Student: Which part of the target does the binder cover, and what are the two starting sequences? I have them here, so let me set them down.
Target, a BrnT family toxin from bacteria: MANLRWTWNDDKNKTNKLKHGLGFETAKLVFNDPLADSRRDPFPNEERWQTVSLAGYVIIFVVHTSPEYESENGEIIGRIISARKATKYERRAYEEGHF
Starting binder, a nanobody: QVQLVESGGGPVEAGGSLRLSCAASGRSYFSSIIAWFRQAPGKEREFLSVLVANIPAPSIADSVKGRFTMSRDPAKITVYLQMNGLKPEDTAVYYCAAYPIGDDDSDDDNDGETDWGQGTQVTVSS

A model of the two together, with the target as the first chain:
């Protein structure tokens, strides 16, 4: 059975909670929205993606790596880097389906 | 919990193509993380591909790279596995799996059950 695991740096999670009121434990729930929409993050040193997704009545913006399958462990592993509420512009892009 | 249903399997001649579908039945929303696996007779279940939101196939098995492609219907929650250049060794039962994310603080992000479909048989004749 292939397991899915989202990982993160614990210190970044604490900072993100203080700054944005949003923990990565909650942010990973963006992947329960089948209409989640992603675009490449401009960070140059690692393949990262920006994903907007509906959580309740709020659109959340999450930066994360591209999850990859590791055959040795049988796991799909991704990393959450940051999370916040979407801006008004990002919410409209989600609603219109062209983020 | 949502029931997954695979469809589109069947007999096909070598070199042919099939498109498998994975759809949720019921009213629940569908995870944005869907994977395809297959199991040939007498073999362990083999990972094929995973789709996360609309990110281009972040992981795909070497055995099918260049021949199989995952996609998602932008208007629906249906996920597809496009299989081209089919070979007799692709004969297997094909399964989709959804990875719903639990809302607790466990280390396992799919600490809910991985939702497996019933499977669809693909039989490739020479």
């Amino acid at each position: 059975m292939a397991n899915l695991r989202w990982t993160w740096n614990d210190d970044k999670n604490k900072t993100n909670k203080l700054k944005h009121g949003l923990g990565f434990e909650t942010a990973k729930l963006v992947f329960n929205d089948p209409l989640a929409d992603s675009r490449r993050d401009p960070f140059p040193n690692e393949e990262r993606w920006q994903t907007v997704s509906l959580a309740g009545y709020v659109i959340i913006f999450v930066v994360h790596t591209s999850p990859e399958y590791e055959s040795e462990n049988g796991e799909i592993i991704g990393r959450i880097i940051s999370a916040r509420k979407a801006t008004k512009y990002e919410r409209r892009a989600y609603e219109e389906g062209h983020f | 919990q949502v029931q997954l249903v695979e469809s589109g399997g069947g007999p096909v001649e070598a070199g042919g193509s099939l498109r498998l579908s994975c759809a949720a039945s019921g009213r629940s929303y569908f995870s944005s993380i869907i994977a395809w696996f297959r199991q040939a007779p007498g073999k362990e279940r083999e990972f094929l591909s995973v789709l996360v939101a609309n990110i281009p196939a972040p992981s795909i098995a070497d055995s099918v790279k260049g021949r199989f492609t995952m996609s998602r219907d932008p208007a629906k929650i249906t996920v597809y596995l496009q299989m081209n250049g089919l070979k007799p060794e692709d004969t297997a039962v094909y399964y989709c799996a959804a990875y719903p994310i639990g809302d607790d603080d466990s280390d396992d992000d799919n600490d809910g059950e991985t939702d497996w479909g019933q499977g669809t048989q693909v039989t490739v004749s020479s």

Tutor: The binder covers a mixed patch of the toxin. One side is the helix from Glu25 to Asn32, with Lys28, Leu29 and Phe31 exposed. Beside it lie the strand at Leu4 to Trp6, the stretch from Asp33 to Ser38, and a rim formed by Glu47, Trp49, Tyr69 and Ile76. So there are greasy spots, open backbone and several charges, and the binder meets them with all three of its loops. Residue numbers simply count along each chain. Structures and outcomes alike come from computation; they are plausible, but nothing here has been measured.

Student: The first trial puts threonine in place of Asn110 of the binder, in the third loop. What was asparagine doing?

Tutor: It rests against the target's Asn3 and pairs backbone to backbone with Leu4. With threonine, the variant scores level with the starting design, so the start remains the current lead. Thr110 keeps no steady contact with the target, and the contacts don't explain why that costs nothing. Perhaps this edge of the interface contributes little.

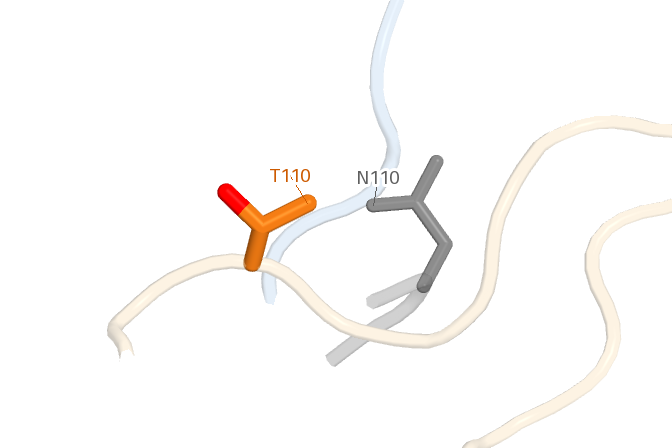
Threonine in place of the binder's Asn110, old side chain gray and new one orange, with the old binder laid onto the new pose; target residues would be blue, but none is close enough to be drawn. In every panel, a dashed line is a polar contact in that particular model; only those that persist from model to model count as bonds in the text.

Student: The second trial has two replacements: valine in place of Ile55, in the second loop, and proline in place of Asp105, in the third.

Tutor: Ile55 sits against the target's Ser38 and Trp49, while Asp105 has no steady partner. The pair is disfavored by the calculation, and the lead stays as it was. The model can't place this variant reliably, so there are no new contacts to read. Nor can we tell yet which replacement is responsible.

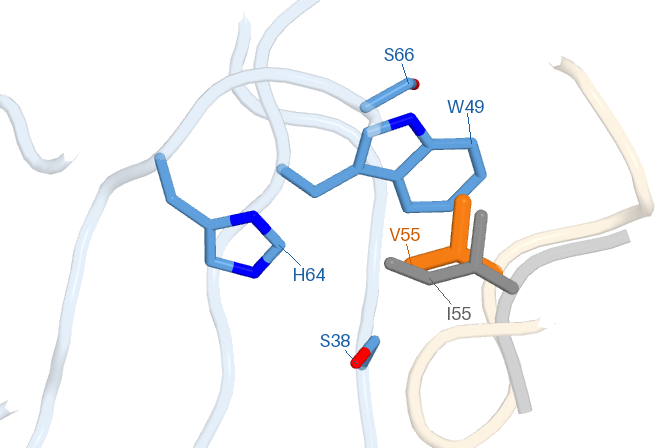
Valine in place of the binder's Ile55, near the target's Ser38, Trp49, His64 and Ser66.

Student: Next, leucine in place of Tyr29, in the first loop.

Tutor: Tyr29 lies against the target's Pro34. Predicted affinity is lower with leucine, so tyrosine stays. Again the pose is too uncertain to list contacts. A likely reason is that leucine lacks the flat aromatic ring that suits a proline surface.

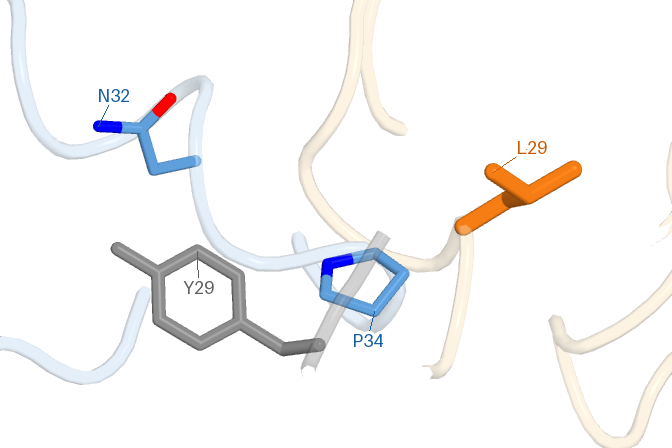
Leucine in place of the binder's Tyr29, laid onto the earlier design's pose, near the target's Asn32 and Pro34.

Student: The fourth trial brings back proline in place of Asp105, now with serine in place of Ala57 in the second loop.

Tutor: Neither old residue has a steady contact with the target. Together the two replacements are computed to be favorable, and the variant becomes the current lead, carrying Ser57 and Pro105. Ser57 now hydrogen-bonds to the target's Glu47, and Pro105 rests against Glu25. Plausibly, serine supplies a polar group that alanine lacks, while losing Asp105 removes a negative charge close to Glu25. The trial doesn't say how the gain divides between them.

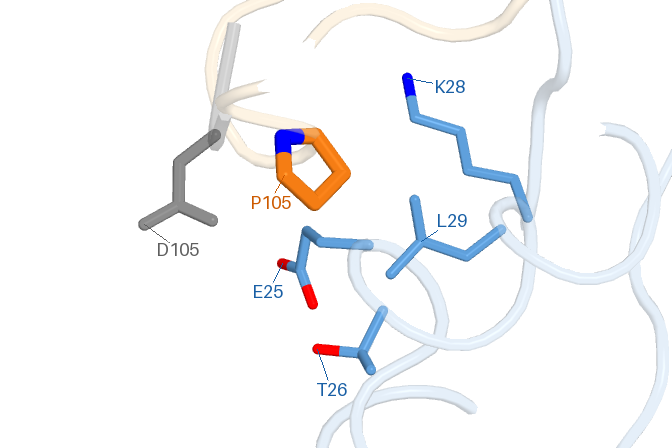
Proline in place of the binder's Asp105, with the old binder laid onto the new pose, near the target's Glu25, Thr26, Lys28 and Leu29.

Student: Now valine in place of Ile101, in the third loop.

Tutor: Ile101 touches the target's Lys28, Leu29 and Asn32, and its backbone hydrogen-bonds to Asn32. The variant is predicted to bind about as well as the lead, which doesn't change. Val101 keeps the backbone bond and its places against Lys28 and Leu29, losing only the side-chain contact with Asn32. Both side chains are greasy and branched, so the swap is probably a mild one.

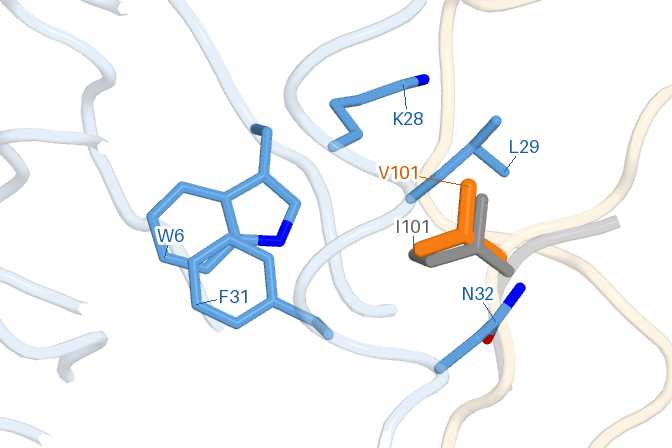
Valine in place of the binder's Ile101, near the target's Trp6, Lys28, Leu29, Phe31 and Asn32.

Student: Trial six pairs aspartate in place of Asn54, in the second loop, with glutamine in place of Pro105.

Tutor: Asn54 hydrogen-bonds to the target's Asp37 and to the backbone of Ser38; Pro105 sits against Glu25. This variant scores far below the lead, and neither change is kept. No trustworthy pose comes out of it. Aspartate would set a negative charge facing Asp37, a likely source of trouble, but the trial alone can't separate that from the loss of proline.

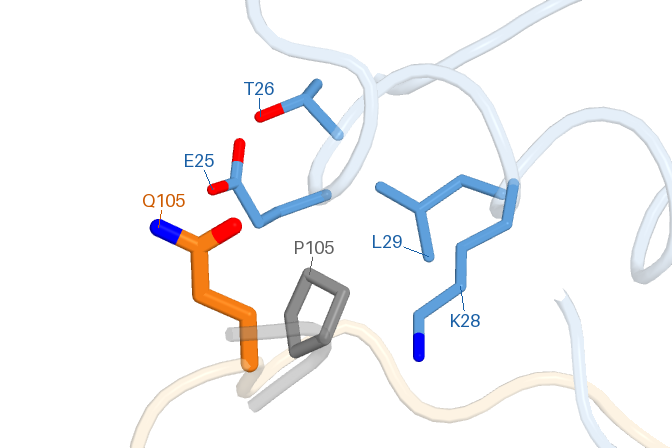
Glutamine in place of the binder's Pro105, laid onto the earlier design's pose, near the target's Glu25, Thr26, Lys28 and Leu29.

Student: Then valine in place of Ile101 again, this time with aspartate in place of Ser106.

Tutor: Ile101 has the contacts I described, and Ser106 has no steady one. The calculation finds no real difference from the lead, which stands. Val101 keeps every contact isoleucine had, and Asp106 touches the target no more than serine did. That fits a neutral result.

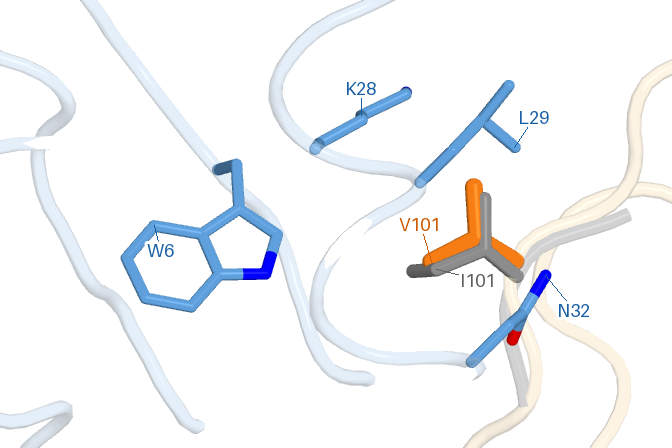
Valine in place of the binder's Ile101, near the target's Trp6, Lys28, Leu29 and Asn32.

Student: Trial eight is asparagine in place of Ser32, in the first loop.

Tutor: Ser32 works on one target residue, Phe31: it pairs with it backbone to backbone, and its side chain also bonds to that backbone. With asparagine, the variant scores above the lead and replaces it, so Asn32 is carried forward. The backbone pairing survives, while the longer side chain now hydrogen-bonds to the backbone of Val30 and Asp33 and lies against Phe31. Extra reach with a polar end probably suits this open stretch of backbone.

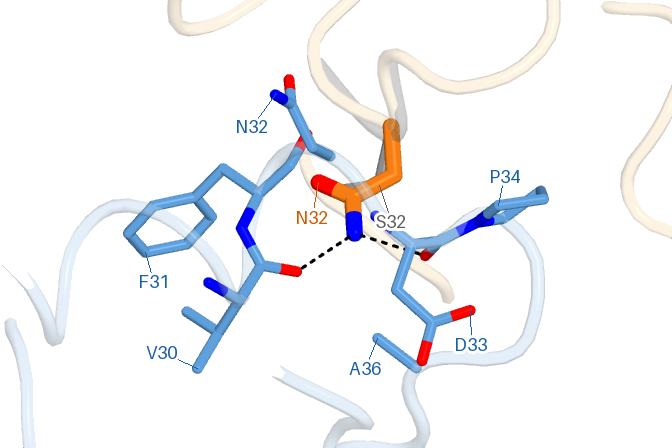
Asparagine in place of the binder's Ser32, near the target's Val30, Phe31, Asn32, Asp33, Pro34 and Ala36.

Student: Next, glutamate in place of Pro105.

Tutor: In the current lead, Pro105 lies against the target's Leu29, and its backbone hydrogen-bonds to Lys28. Glutamate is computed to be unfavorable, so proline stays. Glu105 settles against Glu25 instead, and contacts elsewhere disappear too, including the bond from the binder's Asn32 to Val30. Bringing two negative charges together is the likely problem.

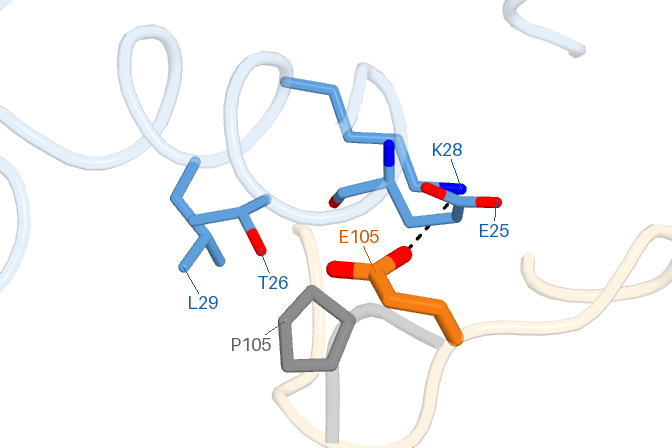
Glutamate in place of the binder's Pro105, near the target's Glu25, Thr26, Lys28 and Leu29.

Student: Trial ten is valine in place of Ile33, in the first loop.

Tutor: Ile33 is buried against the target's Leu4, Trp6 and Phe31. The replacement is favored by the calculation, and Val33 joins the current lead. It still meets Leu4 and Phe31 but gives up Trp6, while the binder's Tyr99 gains a contact with Asn3. On contacts alone the gain isn't obvious; a slightly smaller greasy side chain may simply fit better.

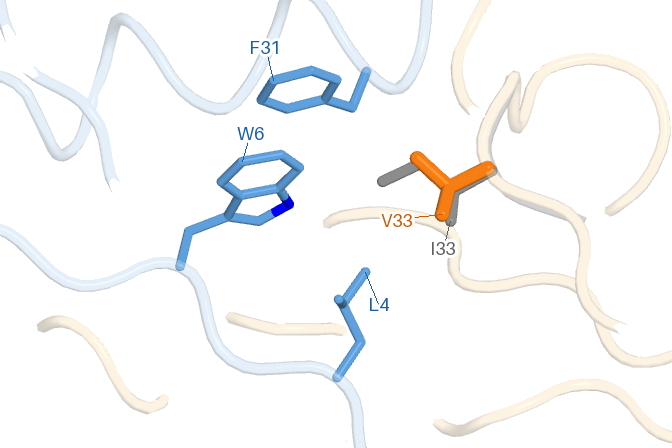
Valine in place of the binder's Ile33, near the target's Leu4, Trp6 and Phe31.

Student: Now aspartate in place of Asn54, with nothing else changed.

Tutor: Asn54 bonds to Asp37 of the target, rests against it, and also bonds to the backbone of Ser38. Predicted affinity is far lower with aspartate, and asparagine is retained. The model again gives no dependable pose. This isolates the replacement seen in trial six: it does heavy damage by itself, probably through charge repulsion with Asp37. What glutamine at 105 did in that trial remains unknown.

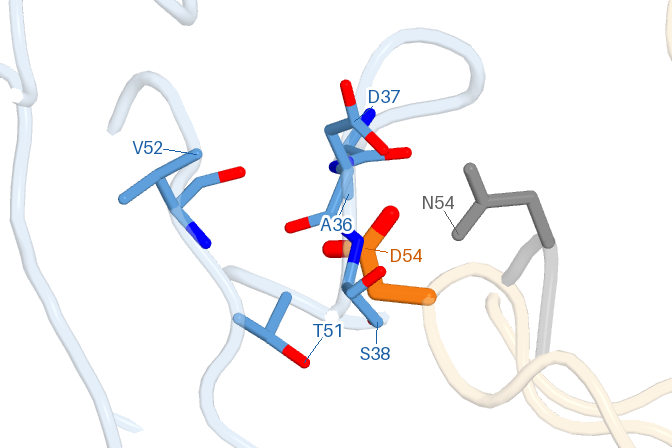
Aspartate in place of the binder's Asn54, laid onto the earlier design's pose, near the target's Ala36, Asp37, Ser38, Thr51 and Val52.

Student: Next, leucine in place of Val52, in the second loop.

Tutor: Val52 fills a space against the target's Phe31 and Pro67. The leucine variant scores below the lead, so valine stays. Leu52 touches the same two residues, but its neighbors suffer: Asn32 loses its bond to Val30, Val33 its contact with Phe31, and Asn54 its bond to Asp37. The larger side chain may be crowding the loops around it.

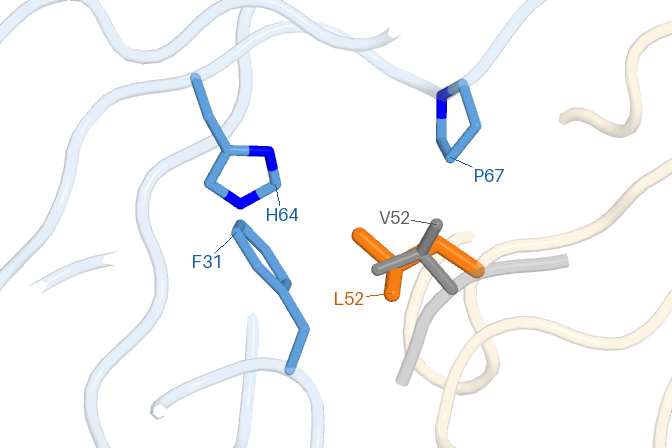
Leucine in place of the binder's Val52, near the target's Phe31, His64 and Pro67.

Student: Valine in place of Ile55 returns, alone this time.

Tutor: Ile55 touches Ser38 and Trp49 on the target. Valine on its own is disfavored, and the lead is unchanged. Val55 keeps Trp49 but loses Ser38, and the binder's Ser57 loses its bond to Glu47. The shorter side chain probably covers less of this surface. It also suggests that valine at 55 was the harmful half of trial two.

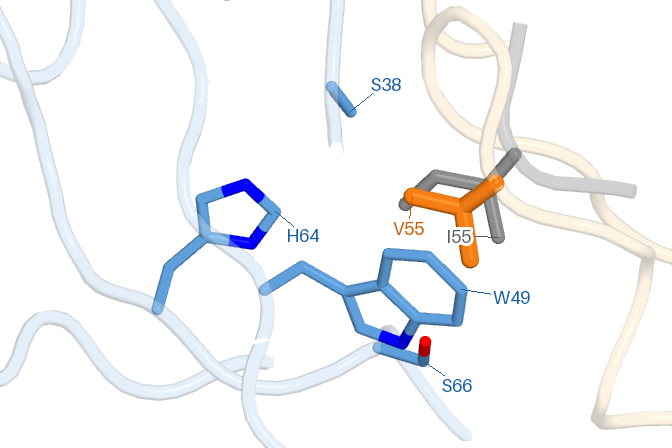
Valine in place of the binder's Ile55, near the target's Ser38, Trp49, His64 and Ser66.

Student: Trial fourteen is leucine in place of Ser57.

Tutor: Ser57 makes the hydrogen bond to the target's Glu47. With leucine, the calculation puts the variant far below the lead, so serine is kept. Leu57 finds no steady contact, and the whole binder shifts, with several first-loop contacts lost or rearranged. A greasy side chain can't replace that hydrogen bond, which is probably part of the cost.

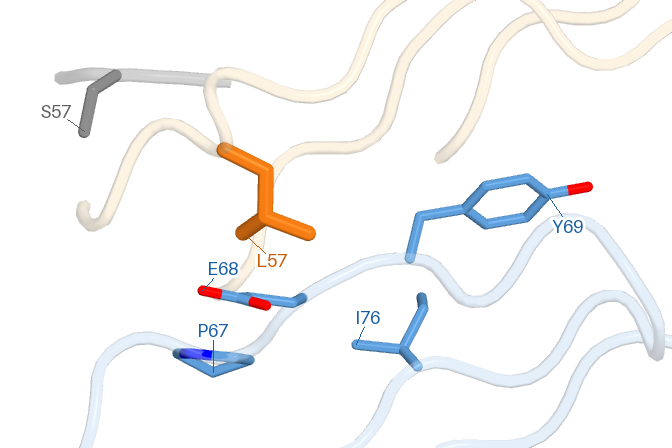
Leucine in place of the binder's Ser57, with the old binder laid onto the new pose, near the target's Pro67, Glu68, Tyr69 and Ile76.

Student: Then tyrosine in place of Phe30, in the first loop, together with valine in place of Ile55.

Tutor: Phe30 lies against the target's Pro34, and Ile55 against Ser38 and Trp49. The pair is computed to be strongly unfavorable; neither is carried forward. Tyr30 still meets Pro34, and Val55 again keeps only Trp49. The binder's Asn32 and Asn54 also lose bonds, to Val30 and Asp37. Valine at 55 is already unfavorable alone, and the drop here is larger, so tyrosine at 30 may add harm, though no trial tests it separately.

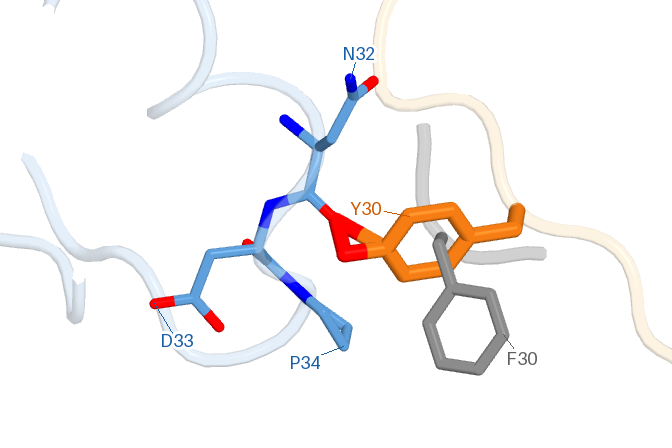
Tyrosine in place of the binder's Phe30, near the target's Asn32, Asp33 and Pro34.

Student: Trial sixteen changes two third-loop residues: tryptophan in place of Tyr99 and leucine in place of Ile101.

Tutor: Tyr99 hydrogen-bonds to the backbone of the target's Ala2 and lies against Asn3, Leu4 and Ile76. Ile101 touches Lys28 and Asn32, with its backbone bond to Asn32. Predicted affinity falls a long way, and both old residues stay. There is no reliable pose to inspect. Tryptophan is bulkier than tyrosine and may not fit, but the two effects can't be separated.

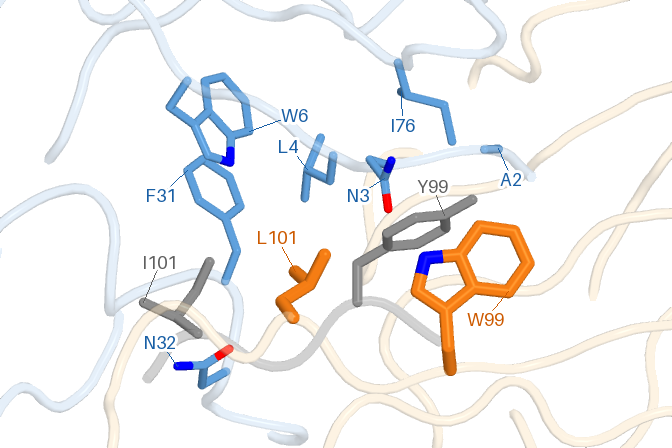
Tryptophan in place of the binder's Tyr99 and leucine in place of its Ile101, near the target's Ala2, Asn3, Leu4, Trp6, Phe31, Asn32 and Ile76.

Student: And serine in place of Asn32, back to the starting residue?

Tutor: Asn32 holds the backbone of Val30 and Asp33, pairs with Phe31 and lies against it. Serine scores far below the lead, so asparagine stays. Ser32 returns to bonding with Phe31 alone, and the binder's Trp116 loses its contact with Ala2. The shorter side chain probably can't reach what asparagine reaches, which agrees with trial eight.

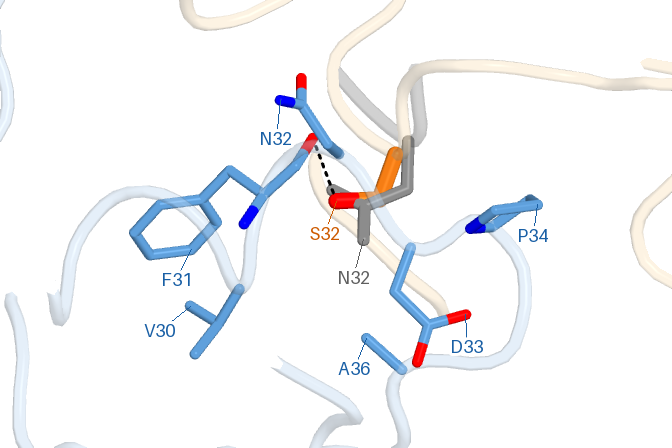
Serine in place of the binder's Asn32, near the target's Val30, Phe31, Asn32, Asp33, Pro34 and Ala36.

Student: Where does that leave the design overall?

Tutor: The best is the lead from trial ten, with four replacements relative to the start: Asn32, Val33, Ser57 and Pro105. Its predicted affinity is far higher than the starting design's, and its modelled interface is confident.
Final binder: QVQLVESGGGPVEAGGSLRLSCAASGRSYFSNVIAWFRQAPGKEREFLSVLVANIPSPSIADSVKGRFTMSRDPAKITVYLQMNGLKPEDTAVYYCAAYPIGDDPSDDDNDGETDWGQGTQVTVSS

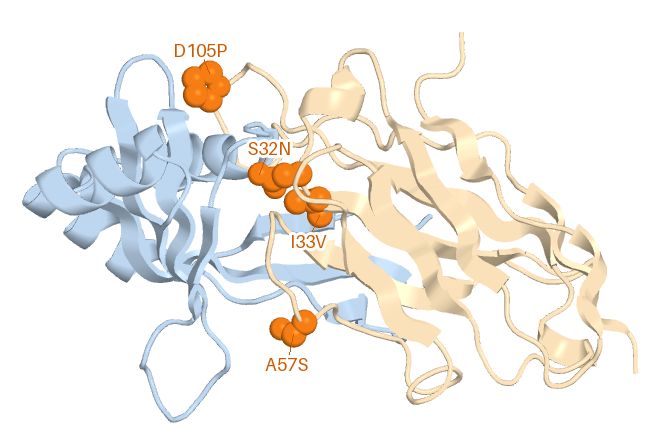
The whole final complex, target pale blue and binder pale orange, with the side chains that differ from the start shown as orange spheres.

Student: So what does this target want from a binder?

Tutor: The predictions favor a polar side chain with reach at 32, where asparagine beats serine in both directions by holding the backbone around Phe31. At 54 they favor neutral asparagine beside Asp37; aspartate is heavily penalized. Around these, the greasy positions want a close fit: valine at 33 and 52, and isoleucine at 55. Position 101 accepts isoleucine or valine equally, while leucine there was tested only alongside tryptophan at 99, so tyrosine at 99 is the safer choice rather than a proven need. Against Pro34, keep an aromatic at 29, and phenylalanine at 30 with less certainty.

At 57, serine facing Glu47 is much preferred to leucine, though its advantage over alanine was never isolated. At 105, proline is preferred to glutamate near Glu25, but its gain over aspartate came together with Ser57. The things to avoid are added negative charge beside Asp37 or Glu25, a greasy side chain at 57, and extra bulk at 52.